# An Antibody Fv on a Sphingomonas Bulb-Type Lectin Domain Protein

The surface under the binder is a mix of strand and loops, rich in exposed backbone and dotted with small, greasy and charged side chains. It belongs to a bulb-type lectin domain-containing protein from Sphingomonas. The binder is an antibody Fv, with heavy chain HC and light chain LC, each numbered sequentially from its first residue.

Target sequence: MRVLILAALALPLLAAKSDPLAGRVAGPPQRCISLMSQQGLYIADENLILAQQSGRRIWRANTVGRCSMQSLDTLIVDVYGSQVCRNDRYRVLRTGTSIPGPYCRFESFTPYEKPPKN

Starting binder: VH: QVQLKQSGPGLVQPSQSLSITCTVSGFSLFNNKIHWVRQSPGKGLEWLGLIANGRNTAYSPAFISRLSISEDNSKSQVFFKMNSLQADDTAIYFCARTGLIRGSLAMDYWGQGTSVTVSS VL: DIVMTQSQKFMSTTVGDRVSITCKASQNINNLLAWYQQKPGQSPKLLIYSASNRYTGVPDRFTGSGSGTDFTLTISNMQSEDLADYFCQQYYSLAPYTFGGGTKLEIK

The two are predicted to dock like this:
Amino acid sequence: MRVLILAALALPLLAAKSDPLAGRVAGPPQRCISLMSQQGLYIADENLILAQQSGRRIWRANTVGRCSMQSLDTLIVDVYGSQVCRNDRYRVLRTGTSIPGPYCRFESFTPYEKPPKN
Amino acid sequence: QVQLKQSGPGLVQPSQSLSITCTVSGFSLFNNKIHWVRQSPGKGLEWLGLIANGRNTAYSPAFISRLSISEDNSKSQVFFKMNSLQADDTAIYFCARTGLIRGSLAMDYWGQGTSVTVSS
Amino acid sequence: DIVMTQSQKFMSTTVGDRVSITCKASQNINNLLAWYQQKPGQSPKLLIYSASNRYTGVPDRFTGSGSGTDFTLTISNMQSEDLADYFCQQYYSLAPYTFGGGTKLEIK
């Protein structure tokens, strides 16, 4: 009988966050993204890495490796020039630690765009 | 040059709301955390909450029912709002940054503080 | 909540002395501790992070040590500009982060 009370208390807190990709249409994945046209890569939510290019386009990073992340963790990206590409490395600095976790790699980047207004 | 500049009223009547704006420069709110901390003679330094990566919030359990932290990344601003102020909320309110580029640093840059008095 | 205890609320000292300020955590926080200096009318300033790492621009007379539950800030060759309040802070547990009560250095 106590399970229903716990589930009800958790749902309002989870529903407070919007999905940053809601209503957007995914385009084909790209091997690289330009750092010159974006605010950089960041952890937007648990296991979600994004880059905001504009109000209409957000990039989602697709990753390889077991670098799990929580929403308040810190992303550390190894940058090699003006782009981030497939096989470039990142690490996660987890809340409650002082040493970054293991290296993981980007696989590709998927653009998400808002549909045009009527 | 990293800066955090605070604005907001210094005198608040009981039961009213406190609003403080922290305007940042020299860094992006993405991949950074902005904390709110207050300081009072009776309770010392108290952590109130944070906003991380321009969107993810966490609040101290003691304040979660009346505290809201939000942002406008296009203006490099973080907004602090606390409702239902009482006399023991009289304190200096700070915003402060933890930056990701310097590893697991604590709060390395602080705003100048906003002195808030709640008359009883 | 993790309680951070600075048992010495006031410490009297003289210029040139070596001063040690202690901080104790109510549970293991690894090395996730910062030390701050605060002068009257000013914001806190970061001195030490990760228990022992000196922040940029902090004189090398400031040394942090300890891990787990017991931490120390040491000021060697104390200077008059070092008269201030000193706070420890844990950033191990987010809900909430907590500060020590502070230690005020005074001239004898």
């Amino acid at each position: 009988m106590r399970v229903l009370i716990l589930a009800a208390l958790a749902l309002p807190l989870l529903a407070a966050k919007s999905d940053p990709l809601a209503g957007r249409v995914a385009g084909p994945p790209q091997r690289c993204i330009s750092l010159m046209s974006q605010q950089g890569l960041y952890i937007a939510d648990e296991n979600l890495i994004l880059a905001q290019q504009s109000g209409r386009r957000i990039w989602r990073a697709n990753t390889v490796g077991r670098c799990s992340m929580q929403s308040l963790d810190t992303l550390i990206v190894d940058v090699y020039g003006s782009q981030v590409c497939r096989n470039d490395r990142y690490r996660v600095l987890r809340t409650g630690t002082s040493i970054p976790g293991p290296y993981c790699r980007f696989e590709s980047f998927t653009p998400y765009e808002k549909p045009p207004k009527n | 040059q990293v800066q955090l500049k605070q604005s907001g009223p210094g005198l608040v009547q009981p039961s009213q709301s406190l609003s403080i704006t922290c305007t940042v420069s020299g860094f992006s709110l993405f991949n950074n955390k902005i904390h709110w901390v207050r300081q009072s003679p009776g309770k010392g330094l108290e952590w109130l909450g944070l906003i991380a990566n321009g969107r993810n919030t966490a609040y101290s359990p003691a304040f979660i029912s009346r505290l809201s932290i939000s942002e406008d990344n296009s203006k490099s601003q973080v907004f602090f709002k606390m409702n239902s102020l009482q006399a023991d909320d009289t304190a200096i309110y700070f915003c402060a940054r933890t930056g990701l580029i310097r590893g697991s640093l604590a709060m390395d840059y602080w705003g100048q503080g906003t002195s808030v008095t709640v008359s009883s | 909540d993790i309680v951070m205890t600075q048992s010495q609320k006031f410490m009297s000292t003289t210029v040139g002395d070596r001063v040690s300020i202690t901080c104790k955590a109510s549970q293991n926080i690894n090395n996730l501790l910062a030390w701050y200096q605060q002068k009257p009318g000013q914001s806190p300033k970061l001195l030490i992070y990760s228990a022992s790492n000196r922040y940029t621009g902090v004189p090398d007379r400031f040394t942090g040590s300890g891990s787990g539950t017991d931490f120390t800030l040491t000021i060697s060759n104390m200077q008059s500009e070092d008269l201030a309040d000193y706070f420890c802070q844990q950033y191990y547990s987010l809900a909430p982060y907590t500060f020590g009560g502070g230690t005020k250095l005074e001239i004898k």

Every structure and every ranking here comes from computation; nothing has been tested at the bench, so whether any of these designs binds is unknown.

In the starting model, HC Phe30 lies against target Gln39 and Tyr42. HC Lys33 hydrogen-bonds to the backbone of target Leu72, and HC Asn53 to that of target Ile43. HC Arg55 reaches the backbone of target Ser18 and Ala44 and also packs against Pro20 and Ala44, while HC Asn56 bonds to the backbone of target Ala44 and Ser71. On the other side, LC Asn31 hydrogen-bonds to target Ser98, and LC Leu32 rests on target Gly96, Thr97 and Ser98.

Each mutant below is compared with the reference, the best design so far. A mutant predicted to be better becomes the new reference; otherwise the old one stays.

## 1. HC A58M

Does the A58M mutant outperform the reference at binding?

Prediction: No, the two are expected to perform about alike, and the reference stays.

HC residue 58 sits in CDR-H2, where the small Ala58 makes only slight contact with target Leu72. The longer, greasy Met58 packs properly against that leucine. Hydrophobic on hydrophobic is sensible chemistry, but this extra contact probably adds little to what the neighbouring residues already provide.

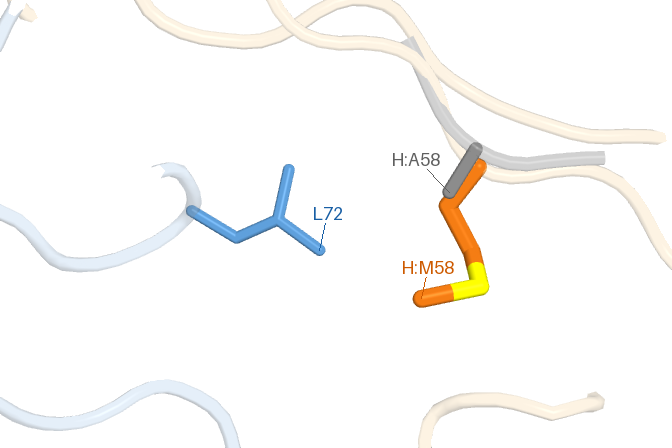
Close-up of HC A58M, with the old side chain in gray, the new one in orange and target Leu72 in blue. These views use one predicted model apiece and draw its polar contacts as dashes; the text goes by what most predictions agree on, which may be fewer bonds.

## 2. HC G103Y

Would the G103Y mutant hurt the binder's grip on the target?

Prediction: No, it is expected to improve it, and G103Y joins the reference.

HC Gly103, in CDR-H3, has no side chain and only grazes target Leu93. Tyr103 packs on target Ile76 and Pro100 and hydrogen-bonds to target Arg91. Elsewhere, HC Arg55 gains a salt bridge with target Asp45. A likely reason for the gain is that tyrosine pairs an aromatic face for greasy neighbours with a polar group for the arginine.

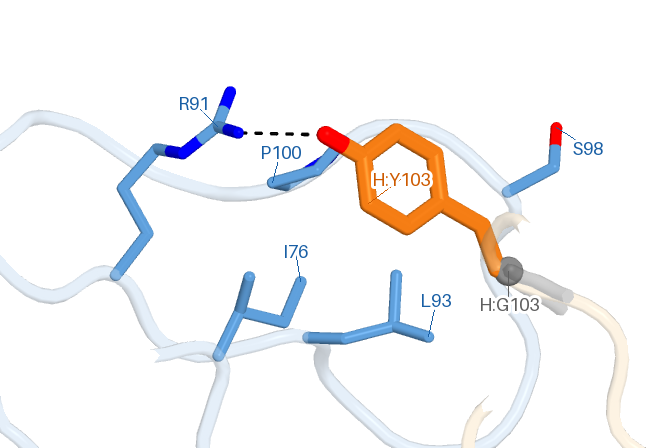
Close-up of HC G103Y with target Ile76, Arg91, Leu93, Ser98 and Pro100.

## 3. HC N56K

Does N56K strengthen or weaken the complex with the target?

Prediction: It is expected to weaken it, so the reference is unchanged.

In CDR-H2, HC Asn56 hydrogen-bonds to target Lys17 and to the backbone of target Ala44 and Ser71, and packs on Ser71. Lys56 keeps the Ser71 packing and forms a salt bridge with target Asp45, but those hydrogen bonds go, and HC Arg55 no longer packs on target Ala44. HC Ser28 and Asn31 pick up new contacts, with target Gln39 and the backbone of Leu41. The new charge pair apparently does not repay the lost polar network.

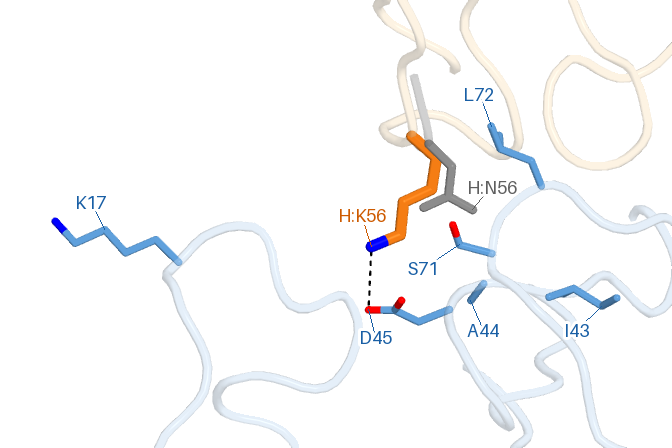
Close-up of HC N56K with target Lys17, Ile43, Ala44, Asp45, Ser71 and Leu72.

## 4. HC N53H

Would N53H disrupt binding to the target?

Prediction: Yes, binding is expected to be badly disrupted, and the swap is dropped.

HC Asn53, also in CDR-H2, hydrogen-bonds through its side chain to the backbone of target Ile43. His53 is larger and carries a ring, and the model cannot place it reliably, so there are no trustworthy new contacts to compare. Losing a compact polar side chain may be part of the trouble, but the contacts cannot settle it.

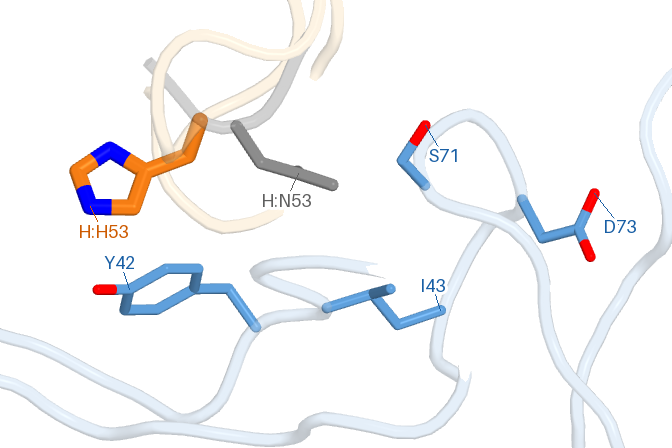
Close-up of HC N53H with target Tyr42, Ile43, Ser71 and Asp73.

## 5. LC Y92K

Does the Y92K mutant outperform the reference at binding?

Prediction: Yes, it is expected to outperform it, and Y92K is carried forward alongside HC G103Y.

LC residue 92 lies in CDR-L3, at the edge of the interface. Tyr92 only brushes target Gly96, and Lys92 does no more. The swap trades an aromatic ring for a flexible, positively charged chain, yet no new contact appears. The listed contacts therefore leave this improvement unexplained.

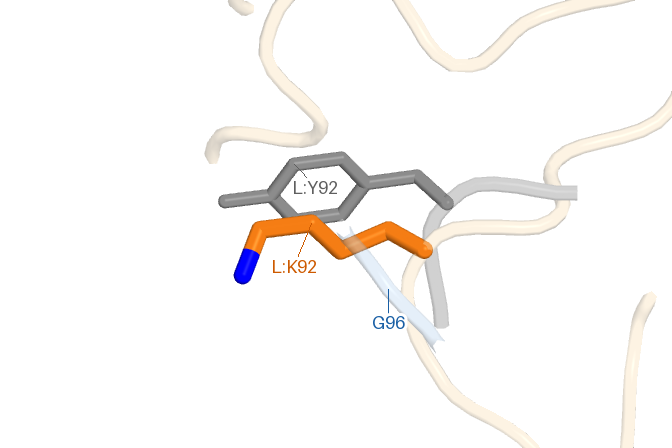
Close-up of LC Y92K with target Gly96.

## 6. HC A52K

Would the A52K mutant hurt the binder's grip on the target?

Prediction: Yes, it is expected to weaken binding, and the reference stays.

HC Ala52, in CDR-H2, makes slight contact with target Leu72. Lys52 looks far busier: it packs on Leu72 and hydrogen-bonds to the backbone of target Ile43, Ser71 and Asp73, while HC Lys33 and Leu50 also come to pack on Leu72. In exchange, HC Arg55 loses its packing on target Ala44 and HC Asn56 its bond to the Ser71 backbone. Perhaps the long, charged chain crowds neighbours that were already well placed.

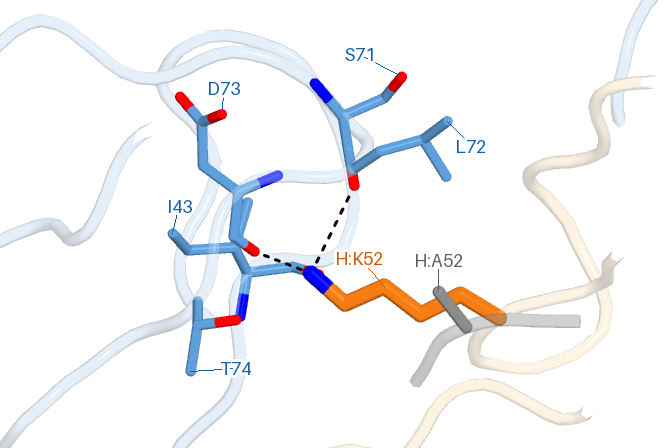
Close-up of HC A52K with target Ile43, Ser71, Leu72, Asp73 and Thr74.

## 7. HC L105V

Does L105V strengthen or weaken the complex with the target?

Prediction: It is expected to do neither, and the reference is kept.

HC Leu105 is in CDR-H3 and lightly touches target Thr74 and Leu93. Val105 touches the same two residues just as lightly. One greasy side chain replaces a slightly larger one, so a small effect is unsurprising where so little contact was at stake.

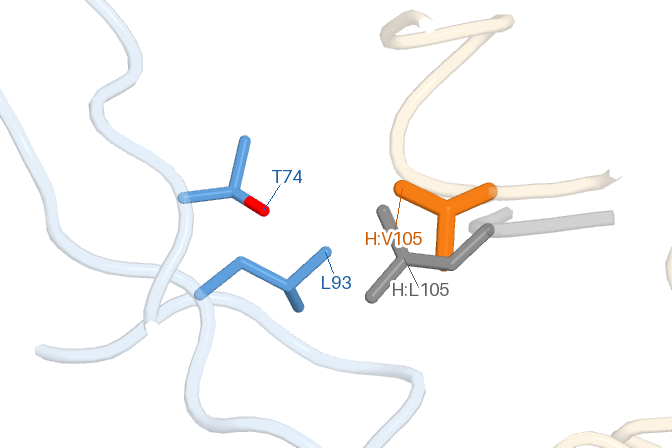
Close-up of HC L105V with target Thr74 and Leu93.

## 8. HC N31F

Would N31F disrupt binding to the target?

Prediction: Yes, binding is expected to be severely disrupted, and the reference stands.

HC Asn31, in CDR-H1, packs on target Tyr42 and hydrogen-bonds to the backbone of target Leu75. Phe31 gives up both and lies instead on target Gln39, Gly40 and Leu41, while HC Ser28 loses its hydrogen bond to Gln39. A bulky aromatic ring probably suits this spot poorly.

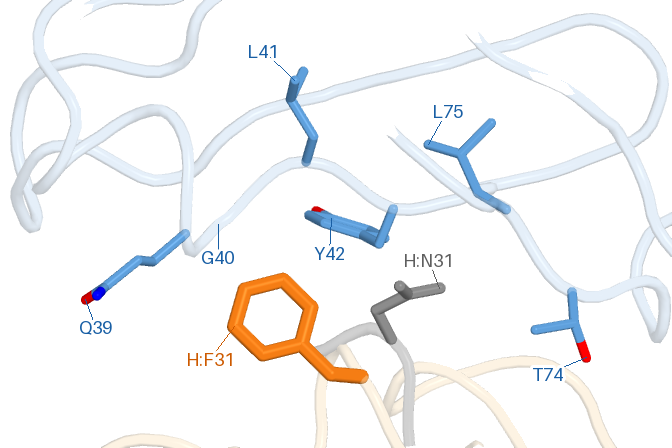
Close-up of HC N31F with target Gln39, Gly40, Leu41, Tyr42, Thr74 and Leu75.

## 9. HC N31G

Does the N31G mutant outperform the reference at binding?

Prediction: No, they are expected to perform about alike, so the reference does not change.

The same HC position now loses its side chain altogether. Asn31's packing on target Tyr42 shrinks to a slight touch, and its hydrogen bond to the Leu75 backbone disappears. Since the ranking barely moves, those contacts seem to contribute little, which suggests that the harm from Phe31 lies more in what it brings than in what it removes.

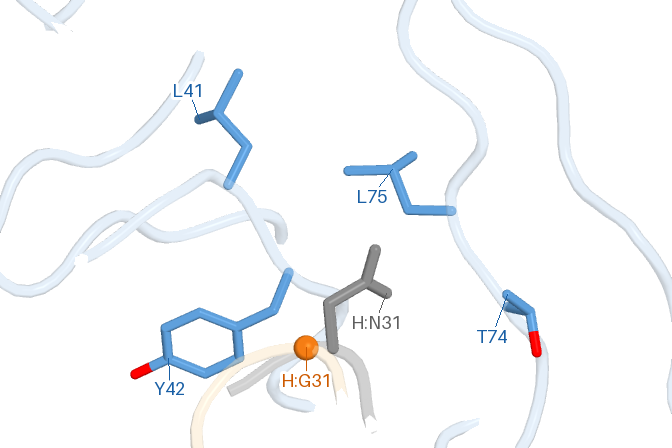
Close-up of HC N31G with target Leu41, Tyr42, Thr74 and Leu75.

## 10. HC F30L

Would the F30L mutant hurt the binder's grip on the target?

Prediction: Yes, it is expected to weaken binding, and Phe30 is retained.

Next door in CDR-H1, HC Phe30 packs on target Gln39, Tyr42 and Gln52. Leu30 is still greasy but smaller and not aromatic, and it holds on to Tyr42 alone. The likely cost is the broad ring surface that covered all three.

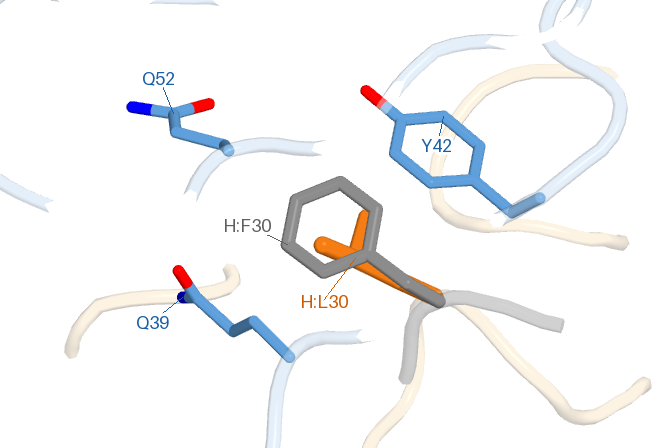
Close-up of HC F30L with target Gln39, Tyr42 and Gln52.

## 11. LC L94R

Does L94R strengthen or weaken the complex with the target?

Prediction: It is expected to weaken it greatly, and the swap is not kept.

LC Leu94, in CDR-L3, packs on target Leu72 and Thr95. Arg94 settles into no lasting contact with the target. HC Ala52, Asn53 and Leu105 gain contacts, with target Leu72, the Asp73 backbone and Thr95 respectively, but not enough to compensate. A charged side chain is probably a poor replacement for a greasy one beside Leu72.

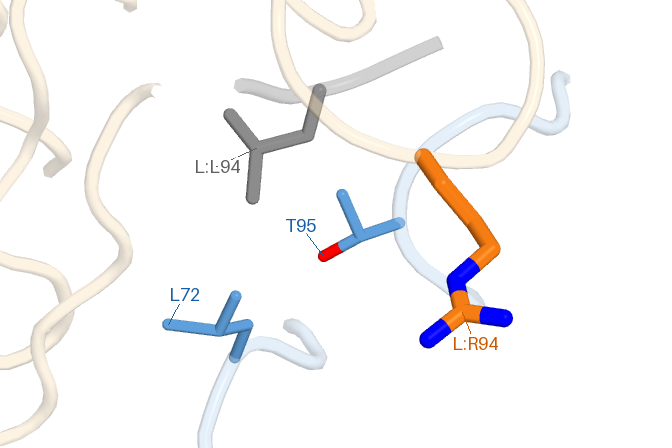
Close-up of LC L94R with target Leu72 and Thr95.

## 12. LC L32Y

Would L32Y disrupt binding to the target?

Prediction: Yes, binding is expected to be heavily disrupted, and the reference stays.

LC Leu32, in CDR-L1, packs on target Gly96, Thr97 and Ser98. Tyr32 packs on the same three and adds hydrogen bonds to Thr97 and to the Ser98 backbone. HC Asn53 and Leu105 also gain contacts, with the Asp73 backbone and Thr95. On paper this looks richer, so the contacts do not explain the large drop.

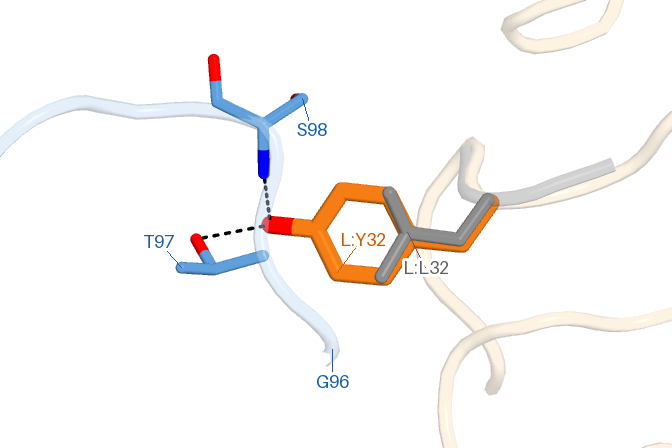
Close-up of LC L32Y with target Gly96, Thr97 and Ser98.

## 13. HC L105Q

Does the L105Q mutant outperform the reference at binding?

Prediction: No, they are expected to perform about alike, and Leu105 remains.

Here the greasy HC Leu105, with its light touch on target Thr74 and Leu93, becomes polar. Gln105 packs on Leu93 and hydrogen-bonds to the backbone of target Arg94 and Thr97. HC Ala52 newly packs on Leu72, and HC Asn53 bonds to the backbone of Ser71 and Asp73. Against that, HC Leu100 loses its packing on target Ile76, which may offset the gains.

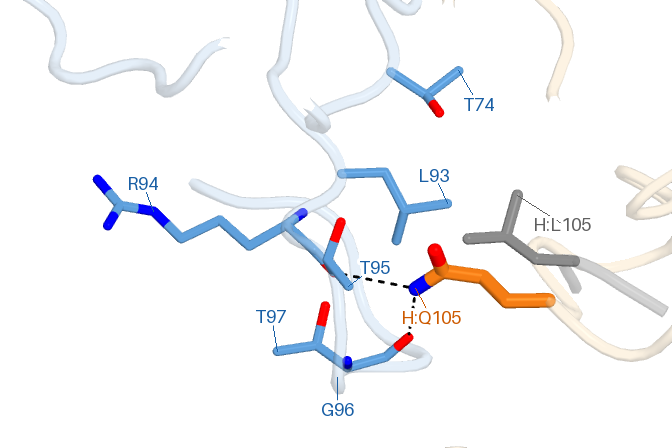
Close-up of HC L105Q with target Thr74, Leu93, Arg94, Thr95, Gly96 and Thr97.

## 14. HC K33E

Would the K33E mutant hurt the binder's grip on the target?

Prediction: Yes, it is expected to weaken binding severely, and Lys33 stays.

HC Lys33, in CDR-H1, hydrogen-bonds to the backbone of target Leu72 and to target Thr74. Glu33 reverses the charge, and the model finds no placement for it that can be trusted. The reversal is a plausible culprit, though without a reliable pose the new contacts cannot confirm it.

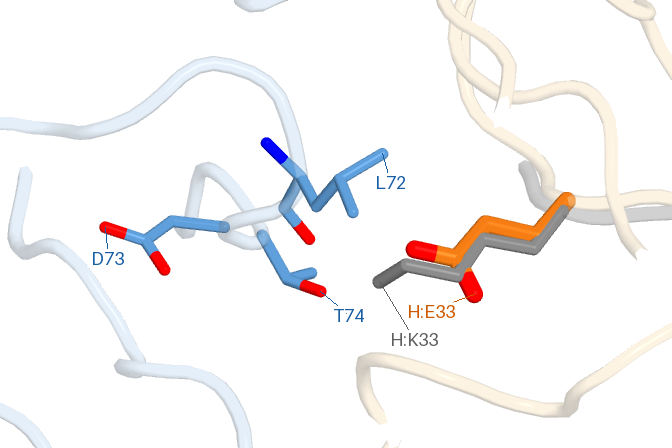
Close-up of HC K33E, laid onto the earlier design's pose, with target Leu72, Asp73 and Thr74.

## 15. HC N31K

Does N31K strengthen or weaken the complex with the target?

Prediction: It is expected to weaken it, and the reference keeps Asn31.

HC Asn31 again loses its packing on target Tyr42 and its bond to the Leu75 backbone. Lys31 packs on target Gly40 instead, and HC Asn53 gains a hydrogen bond to the Ser71 backbone. Because Gly31 gives up the same contacts at little cost, the size of the lysine, its charge or both are the likelier problem.

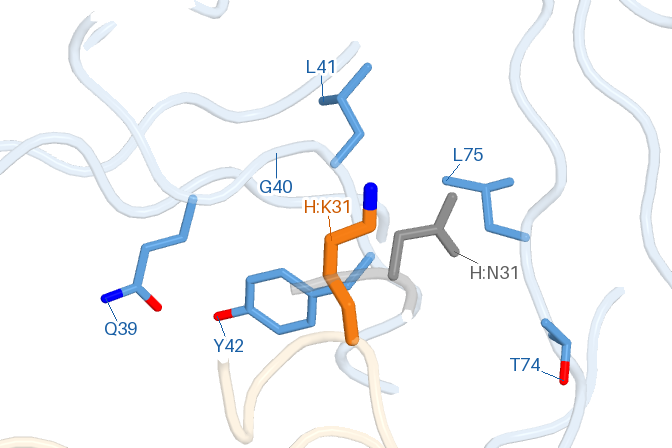
Close-up of HC N31K with target Gln39, Gly40, Leu41, Tyr42, Thr74 and Leu75.

## The best design

The best design overall carries two swaps, HC G103Y and LC Y92K. It is predicted to be far better than the starting binder, with moderate confidence in the modelled interface.

Final binder: VH: QVQLKQSGPGLVQPSQSLSITCTVSGFSLFNNKIHWVRQSPGKGLEWLGLIANGRNTAYSPAFISRLSISEDNSKSQVFFKMNSLQADDTAIYFCARTGLIRYSLAMDYWGQGTSVTVSS VL: DIVMTQSQKFMSTTVGDRVSITCKASQNINNLLAWYQQKPGQSPKLLIYSASNRYTGVPDRFTGSGSGTDFTLTISNMQSEDLADYFCQQYKSLAPYTFGGGTKLEIK

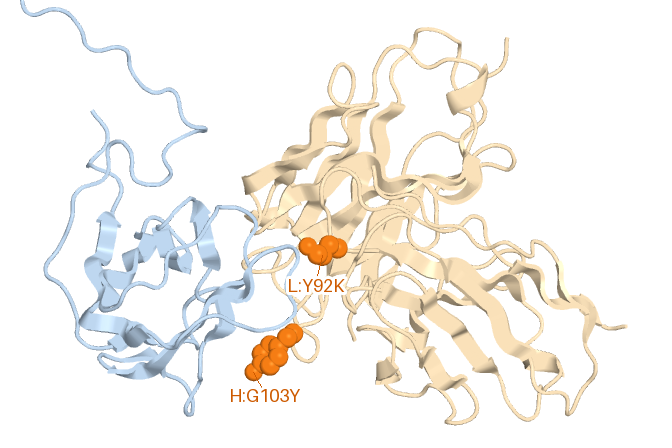
The whole final complex, with the target in pale blue, the binder in pale orange and the side chains that differ from the start as orange spheres.

## What this target wants from a binder

The predictions favor a tyrosine at HC 103, where it can meet target Ile76, Pro100 and Arg91 together. They favor an aromatic phenylalanine at HC 30 over leucine, to cover target Gln39, Tyr42 and Gln52. On the light chain they favor leucine at both 94 and 32: arginine at 94 and tyrosine at 32 each rank far lower, though only the first loss has an obvious cause.

Much of the rest is polar contact with target backbone. Lysine at HC 33 and asparagine at HC 53 and 56 are each preferred to the one alternative tried. HC Arg55 makes several contacts around target Ser18, Pro20 and Ala44, but was never swapped, so its importance is only presumed.

Some positions are forgiving. HC 105 accepts leucine, valine or glutamine, and HC 58 accepts methionine as readily as alanine. HC 31 tolerates asparagine or glycine, but not phenylalanine or lysine, so bulk is best avoided there. Lysine at LC 92 is favored for reasons the contacts do not show.

The broader caution is against counting contacts. HC Lys52, HC Lys56 and LC Tyr32 all gain interactions and still rank lower. The predictions favor keeping the existing network intact and filling real gaps, as at HC 103, over adding charge or bulk where neighbours already fit.